Interviewer: The target is Csm2, a protein from an archaeal CRISPR system.

Its sequence is: MDRRNIVEKIKKDLPDILAGDSKKLVEDAEDLGELLGKEKREGGTGMTTSQIRNIFSEVKKMEFDKYKIELLRPKLAYTAGRHREVLPLQEVLDEAIKEIDDDEGKFDRFKDFFEAIVAYHRKWGKD

The starting design, a 78-residue minibinder, is: SEIYEKIRELIRELAEFIYERLKDNPDFSKEELKEIEKEFDKIDSLIQEAFASSIEISPSFYKFLMEIDKLYQKAKKQ

This is the structural model for those sequences.
């Protein structure tokens, strides 16, 4: 499955993932983690372990606050503009944030999803 | 603790440097590229610090940063 197909599939799954579909959460986190962590010549984007953990550490500390969660979107857009290897993560997270809206349960599962992505990325990523 | 104002000033200084430099010559020297990347790194670090301190950064700052970066990236490719 190419990069575009992986991202588009995950974006379609996000409503189910954030509603609590643990199978889709794990399967899609594995696919995205691999895409981000693999080197460019292996079909990935080469996002480093430091890059993904720096972003996740900010999100992990967040409490549910619709306004602050929404402000992640321009920050992520700026980051992906500076570092193109982040772009598939930014696209997925941007869509996920829209799906959270004002639902604290969806925010909790968003953090679970992101944590799973980080975990699977470690299998491939370099620093 | 004027993280917001410090970010604003660094953005302004970076924009002025890039715009002034592009008026005279579209090519950046290797030294200039290093300096520009260092200024972006400073801004990025302050943004992360602001977030950790619950200081909100306006979406307009990110928009302006992305415009400056776009101009810089275009000039850098030459």

Where on the target does it sit?

Designer: On a largely helical surface, where target L71, P74, A77 and Y78 lie among the charged E58, K75 and R82. The binder meets it with helices 2 and 3 and the loop between them. All structures and binding effects here come from computation rather than measurement.

Interviewer: Do the binder swaps F51->L, E56->Y, I57->V and Y62->M together help or hurt?

Designer: They hurt predicted binding badly. Originally, binder F51 rests against target E58, E56 and I57 lie by target L71, and Y62 covers target P74, K75 and Y78. The variant has no reliable placement. Losing the rings at 51 and 62 may matter, but no swap is isolated.

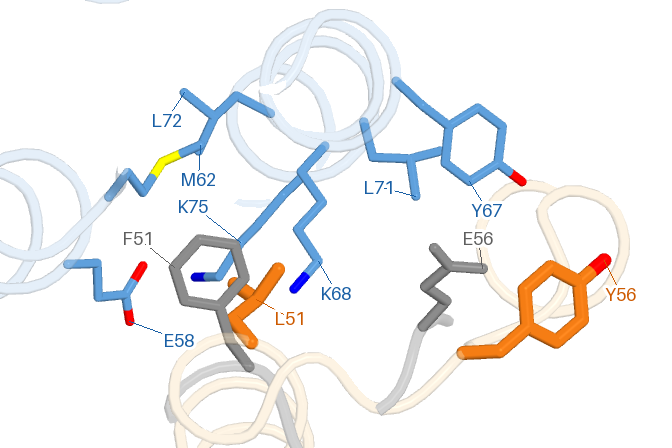
F51->L and E56->Y are overlaid on the earlier pose, with old side chains gray, new ones orange, and target residues, including E58, Y67 and L71, blue. The close-ups each come from a single predicted structure, whose polar contacts are dashed; a bond that most other predictions lack is treated as absent in the text.

Interviewer: How does a design with F40->V, I47->Y, P59->W and L65->I stack up against the start?

Designer: Far behind it in predicted binding. At the start, binder F40 meets target R82, I47 grazes target K75, P59 meets target L71, and L65 meets target Y78. Reshaping them all may spoil the fit, though the new pose is too uncertain to tell.

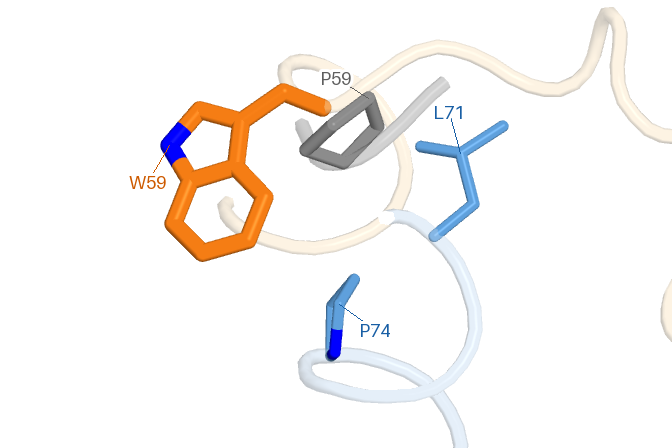
P59->W is overlaid on the earlier pose beside target L71 and P74.

Interviewer: Is I47->Y with D69->W affinity-enhancing, affinity-reducing or neutral?

Designer: Affinity-reducing, as modelled. Binder D69, on helix 3, forms a salt bridge with target R82, which tryptophan cannot do. That is a plausible cost, but the new contacts are unclear, and the bulkier residue at 47 could contribute.

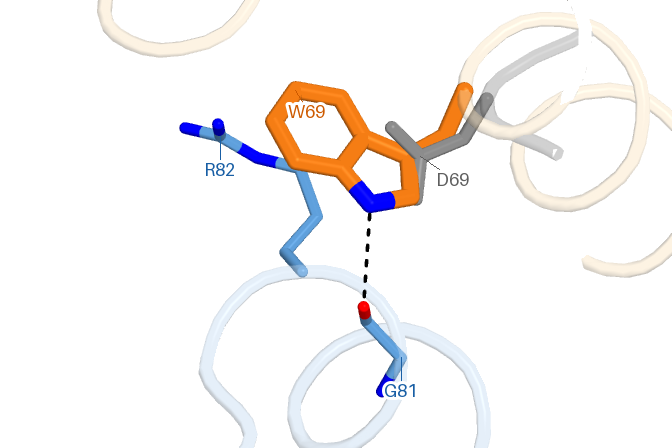
D69->W is shown with target G81 and R82.

Interviewer: Does A52->S with E56->I help or hurt?

Designer: It helps predicted binding, and this becomes the working design. In the binder's loop, E56 lies against target Y67 and L71, whereas I56 lies against target K68 and L71. A nonpolar side chain probably suits that leucine better. Binder S52 also begins to brush target K61, so the credit cannot be assigned.

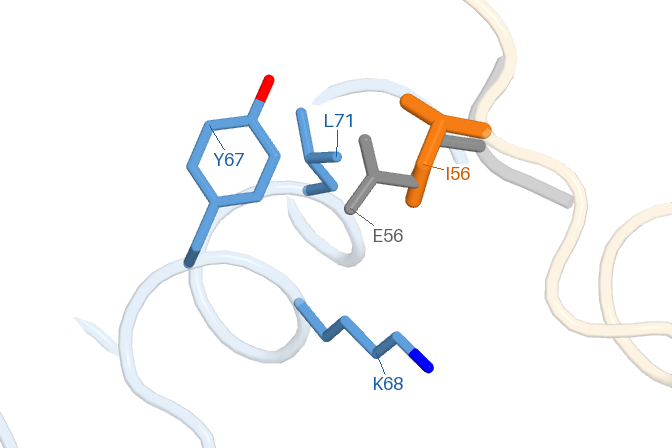
E56->I is shown with target Y67, K68 and L71.

Interviewer: How do F40->A, D44->T, Q48->R and F51->V compare with the working design?

Designer: Far behind it, by prediction, with no dependable pose. These helix 2 swaps remove the ring beside target R82, the aspartate hydrogen-bonded to target Y78, and the ring against target E58, M62 and L72. Arginine also replaces a glutamine touching target E58. Lost packing is one likely cause.

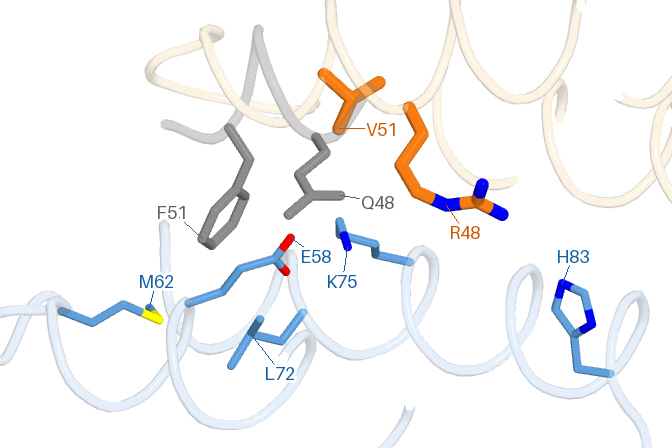
F51->V and Q48->R are overlaid on the earlier pose near target E58, M62, L72 and K75.

Interviewer: How would you classify F51->Y alone?

Designer: Neutral for predicted affinity, so it is not kept. The tyrosine still touches target E58 but trades M62 and L72 for K75, while binder I56 loses target L71. The gains and losses may cancel.

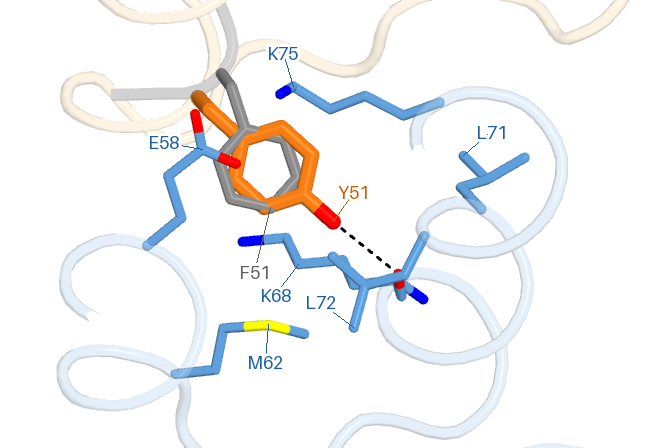
F51->Y is shown with target E58, M62, L72 and K75.

Interviewer: Do E37->Q, I56->M, Y62->E and L65->N help or hurt?

Designer: They hurt greatly in the prediction, leaving the binder's position uncertain. Binder E37 loses the charge that pairs with target R82, and the loop residue against target K68 and L71 changes. Binder Y62 and L65 give way to smaller polar residues, which probably cover target Y78 poorly.

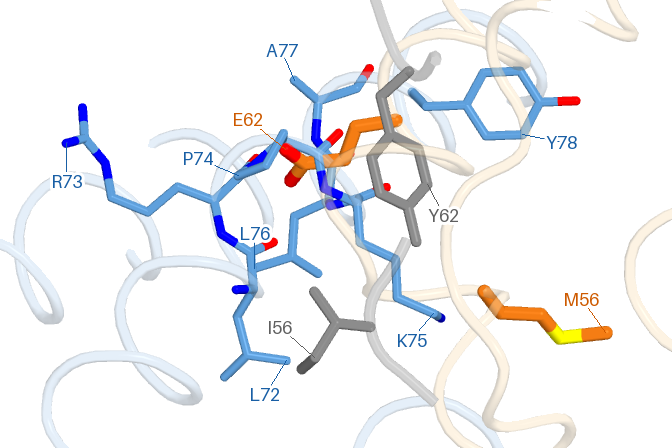
I56->M and Y62->E are overlaid on the earlier pose near target P74, K75 and Y78.

Interviewer: Where does L65->W with M66->Y stand against the working design?

Designer: Far behind in computed binding. On helix 3, binder L65 and M66 both lean on target Y78, and M66 also reaches target A77. Large rings may crowd this patch, although there is no trustworthy pose to confirm it.

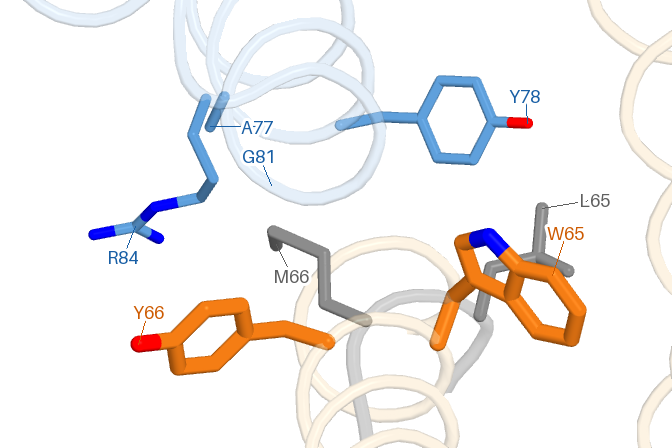
M66->Y and L65->W are shown with target A77, Y78 and G81.

Interviewer: What class does F51->W fall into?

Designer: Affinity-enhancing, as predicted, and it joins the working design. Phenylalanine touches target E58, M62 and L72. Tryptophan spreads across target M62, K68, L71, L72 and K75, with a backbone hydrogen bond to K68. Its larger ring system seems to fill this hollow better, and lysines offer nonpolar stems to lie against.

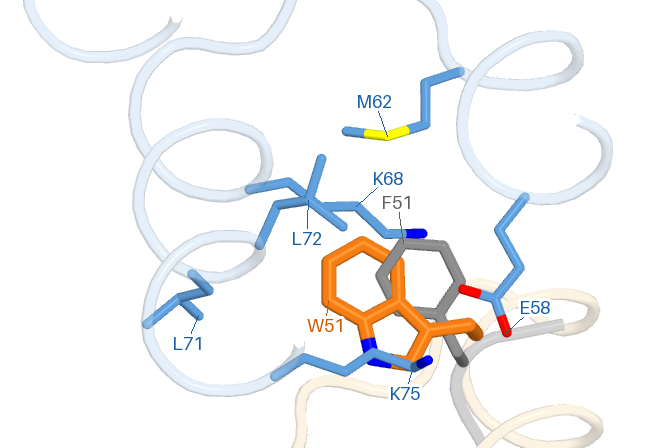
F51->W is shown with target M62, K68, L71, L72 and K75.

Interviewer: Does Y62->W help or hurt?

Designer: It hurts predicted binding severely. Either ring contacts target P74, K75 and Y78, though with tryptophan, binder I47 loses target K75. The extra bulk may disturb nearby packing, but the contacts do not explain so large a drop.

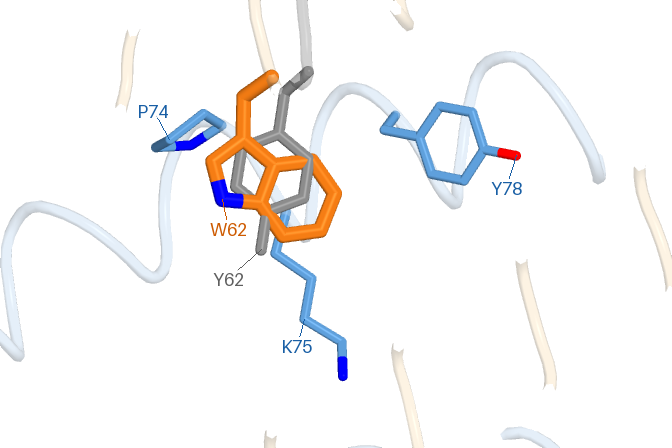
Y62->W is shown with target P74, K75 and Y78.

Interviewer: How does a design with F40->L, Q48->D, S54->D and D69->N stack up?

Designer: Ahead in predicted binding, so all four swaps enter the working design. Binder D48 stays against target E58, now a like charge, but gains a salt bridge to target K75. Binder D54 turns a glancing contact with target K68 into another salt bridge. Binder L40 keeps target R82 but gives up Y78. Binder N69 still touches target R82, exchanging its salt bridge for a hydrogen bond to the backbone of target G81.

Meanwhile, binder D41 and D44 pair with target R82, and binder E37 lets go. Better charge matching is a reasonable reading, with no single swap proven responsible.

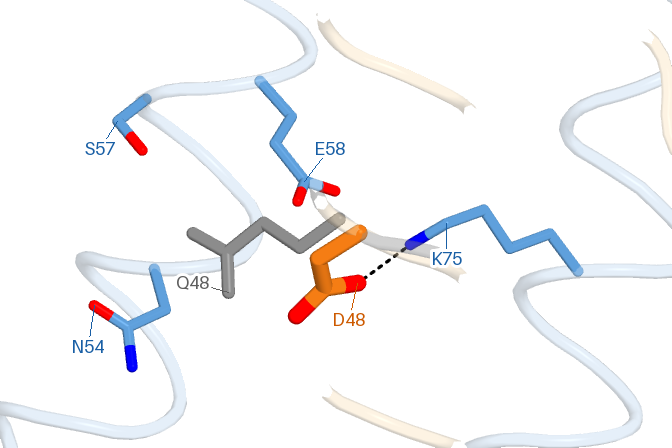
Q48->D is shown with target N54, S57, E58 and K75.

Interviewer: How would you classify D44->N?

Designer: Strongly affinity-reducing, as modelled. Asparagine keeps both the packing and the hydrogen bond with target Y78, but loses the salt bridge to target R82. Since the shape hardly changes, the negative charge appears to be what matters.

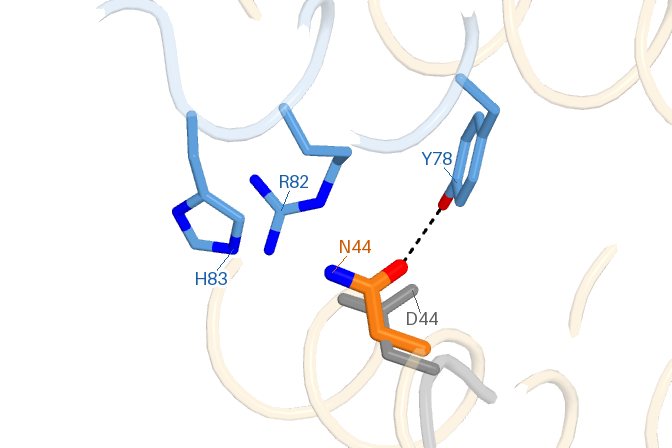
D44->N is shown with target Y78, R82 and H83.

Interviewer: Does P59->T with L65->I help or hurt?

Designer: It is predicted to hurt. Binder P59 sits against target L71, which threonine only skims, while I65 keeps leucine's contact with target Y78. Looser packing could be responsible, as could placing beta-branched residues, which helices tend to disfavor, in helix 3.

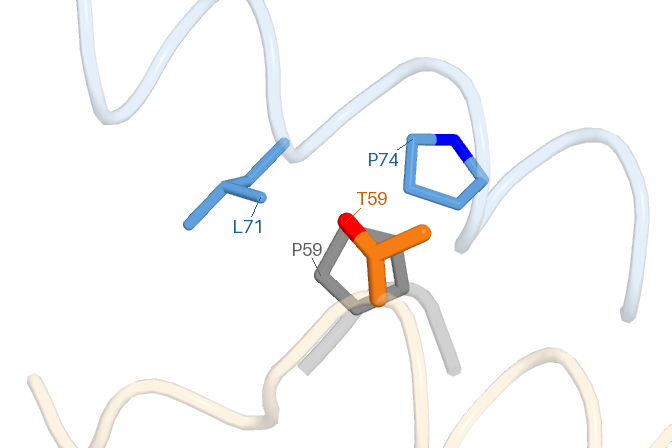
P59->T is shown with target L71 and P74.

Interviewer: How do D48->A, W51->Y, S52->A and P59->A fare against the working design?

Designer: Far behind it, by prediction. Binder A48 loses the salt bridge to target K75. Binder Y51 hydrogen-bonds to the backbone of target E58 but leaves target M62, K68, L71 and L72. Binder A52 just grazes target K61, A59 only skims target L71 and P74, and I56 shifts from target L71 to Y67. The lost charge pair and thinner packing probably both contribute.

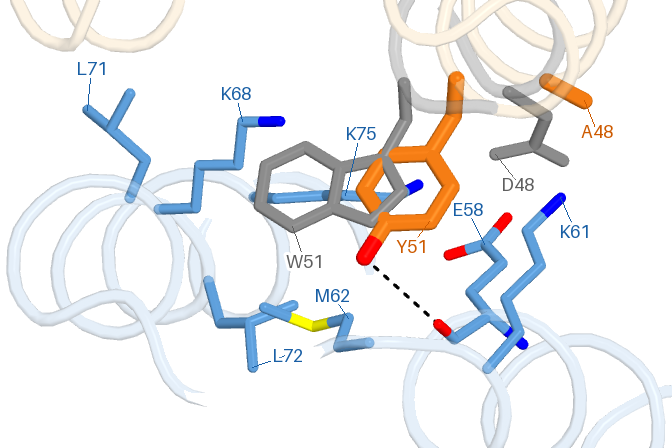
W51->Y and D48->A are shown with target E58, M62, K68, L71, L72 and K75.

Interviewer: Is R21->K enhancing, reducing or neutral?

Designer: Neutral for computed affinity, and it is not carried forward. This position is on binder helix 1, where neither residue makes lasting contact with the target, and the charge is unchanged.

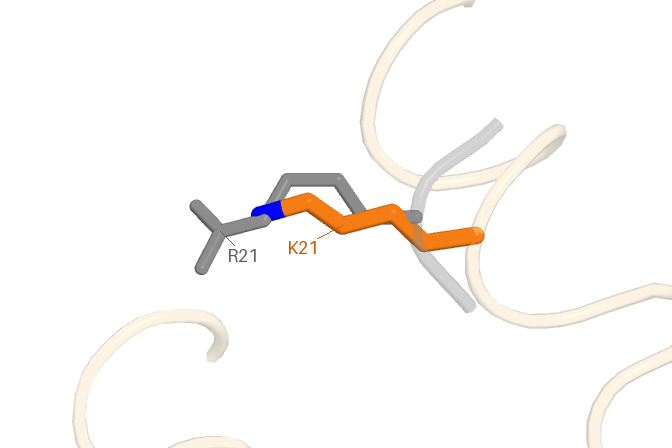
R21->K is shown with no target residue near enough to draw.

Interviewer: Does R21->K help or hurt when combined with L40->K, S60->A and M66->I?

Designer: The set hurts predicted binding greatly, and no clear pose emerges. Binder R21 and S60 have no stable target contacts, so suspicion falls on the others. Lysine at 40 would put a positive charge by target R82, and isoleucine may fit target A77 and Y78 less well than flexible methionine.

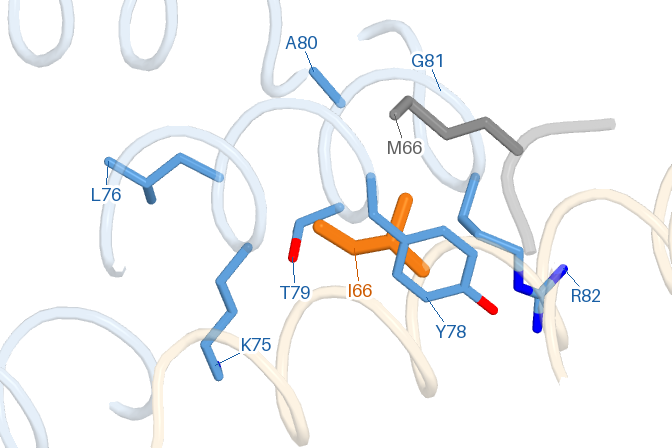
M66->I is overlaid on the earlier pose near target Y78, G81 and R82.

Interviewer: How does a design with L40->M, D41->N, D44->V and Y62->H compare?

Designer: Far behind the working design in modelled binding. It removes the aspartates paired with target R82, alters the leucine beside them, and shrinks the ring over target P74, K75 and Y78. Its own contacts are unresolved, but the result fits the earlier cost of neutralizing binder D44.

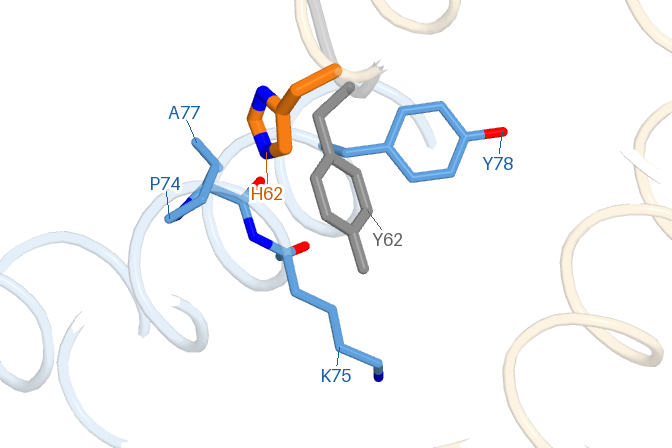
Y62->H is overlaid on the earlier pose near target P74, K75, A77 and Y78.

Interviewer: How would you classify P59->K?

Designer: Neutral in predicted affinity, so proline stays. Lysine only brushes target L71 and P74, and binder Y62 loses target Y78. The contacts do not explain why this is tolerated, but it suggests that looser packing at 59 is not enough to account for the earlier threonine design.

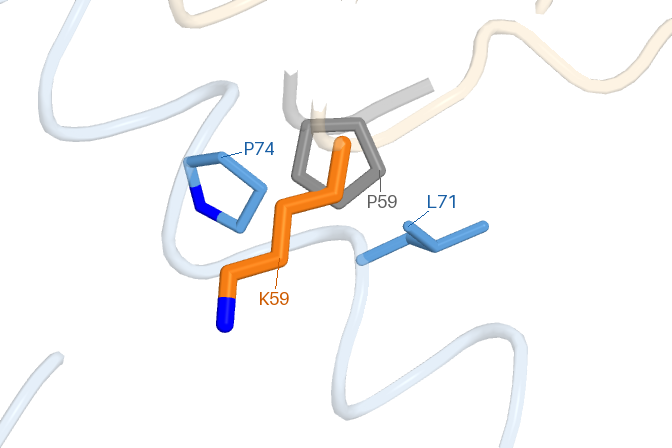
P59->K is shown with target L71 and P74.

Interviewer: Which design is best overall?

Designer: The one carrying F40->L, Q48->D, F51->W, A52->S, S54->D, E56->I and D69->N. It is predicted to bind far better than the start, with a confidently modelled interface.

Its sequence is: SEIYEKIRELIRELAEFIYERLKDNPDFSKEELKEIEKELDKIDSLIDEAWSSDIIISPSFYKFLMEINKLYQKAKKQ

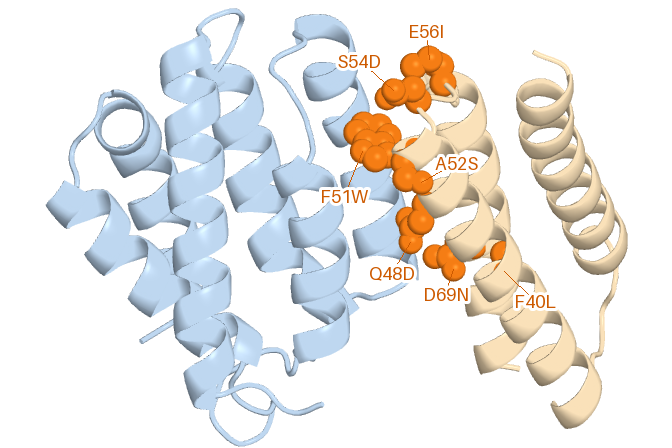
The final complex is shown with the target pale blue, the binder pale orange, and side chains that differ from the start as orange spheres.

Interviewer: What does this target want from a binder?

Designer: The predictions favor close nonpolar packing flanked by acidic side chains. Single swaps give the clearest evidence: tryptophan at binder 51 among target M62, L71 and L72, a negative charge at binder 44 for target R82, and tyrosine rather than tryptophan at binder 62.

Grouped swaps support aspartates at binder 48 and 54 for target K75 and K68, and isoleucine at binder 56 for target L71. The best design also surrounds target R82 with binder L40, D41 and N69, and covers target Y78 with the medium-sized, nonpolar binder I47, L65 and M66.

The predictions argue against neutralizing binder D44, putting large rings at both 65 and 66, or stripping several packing contacts at once.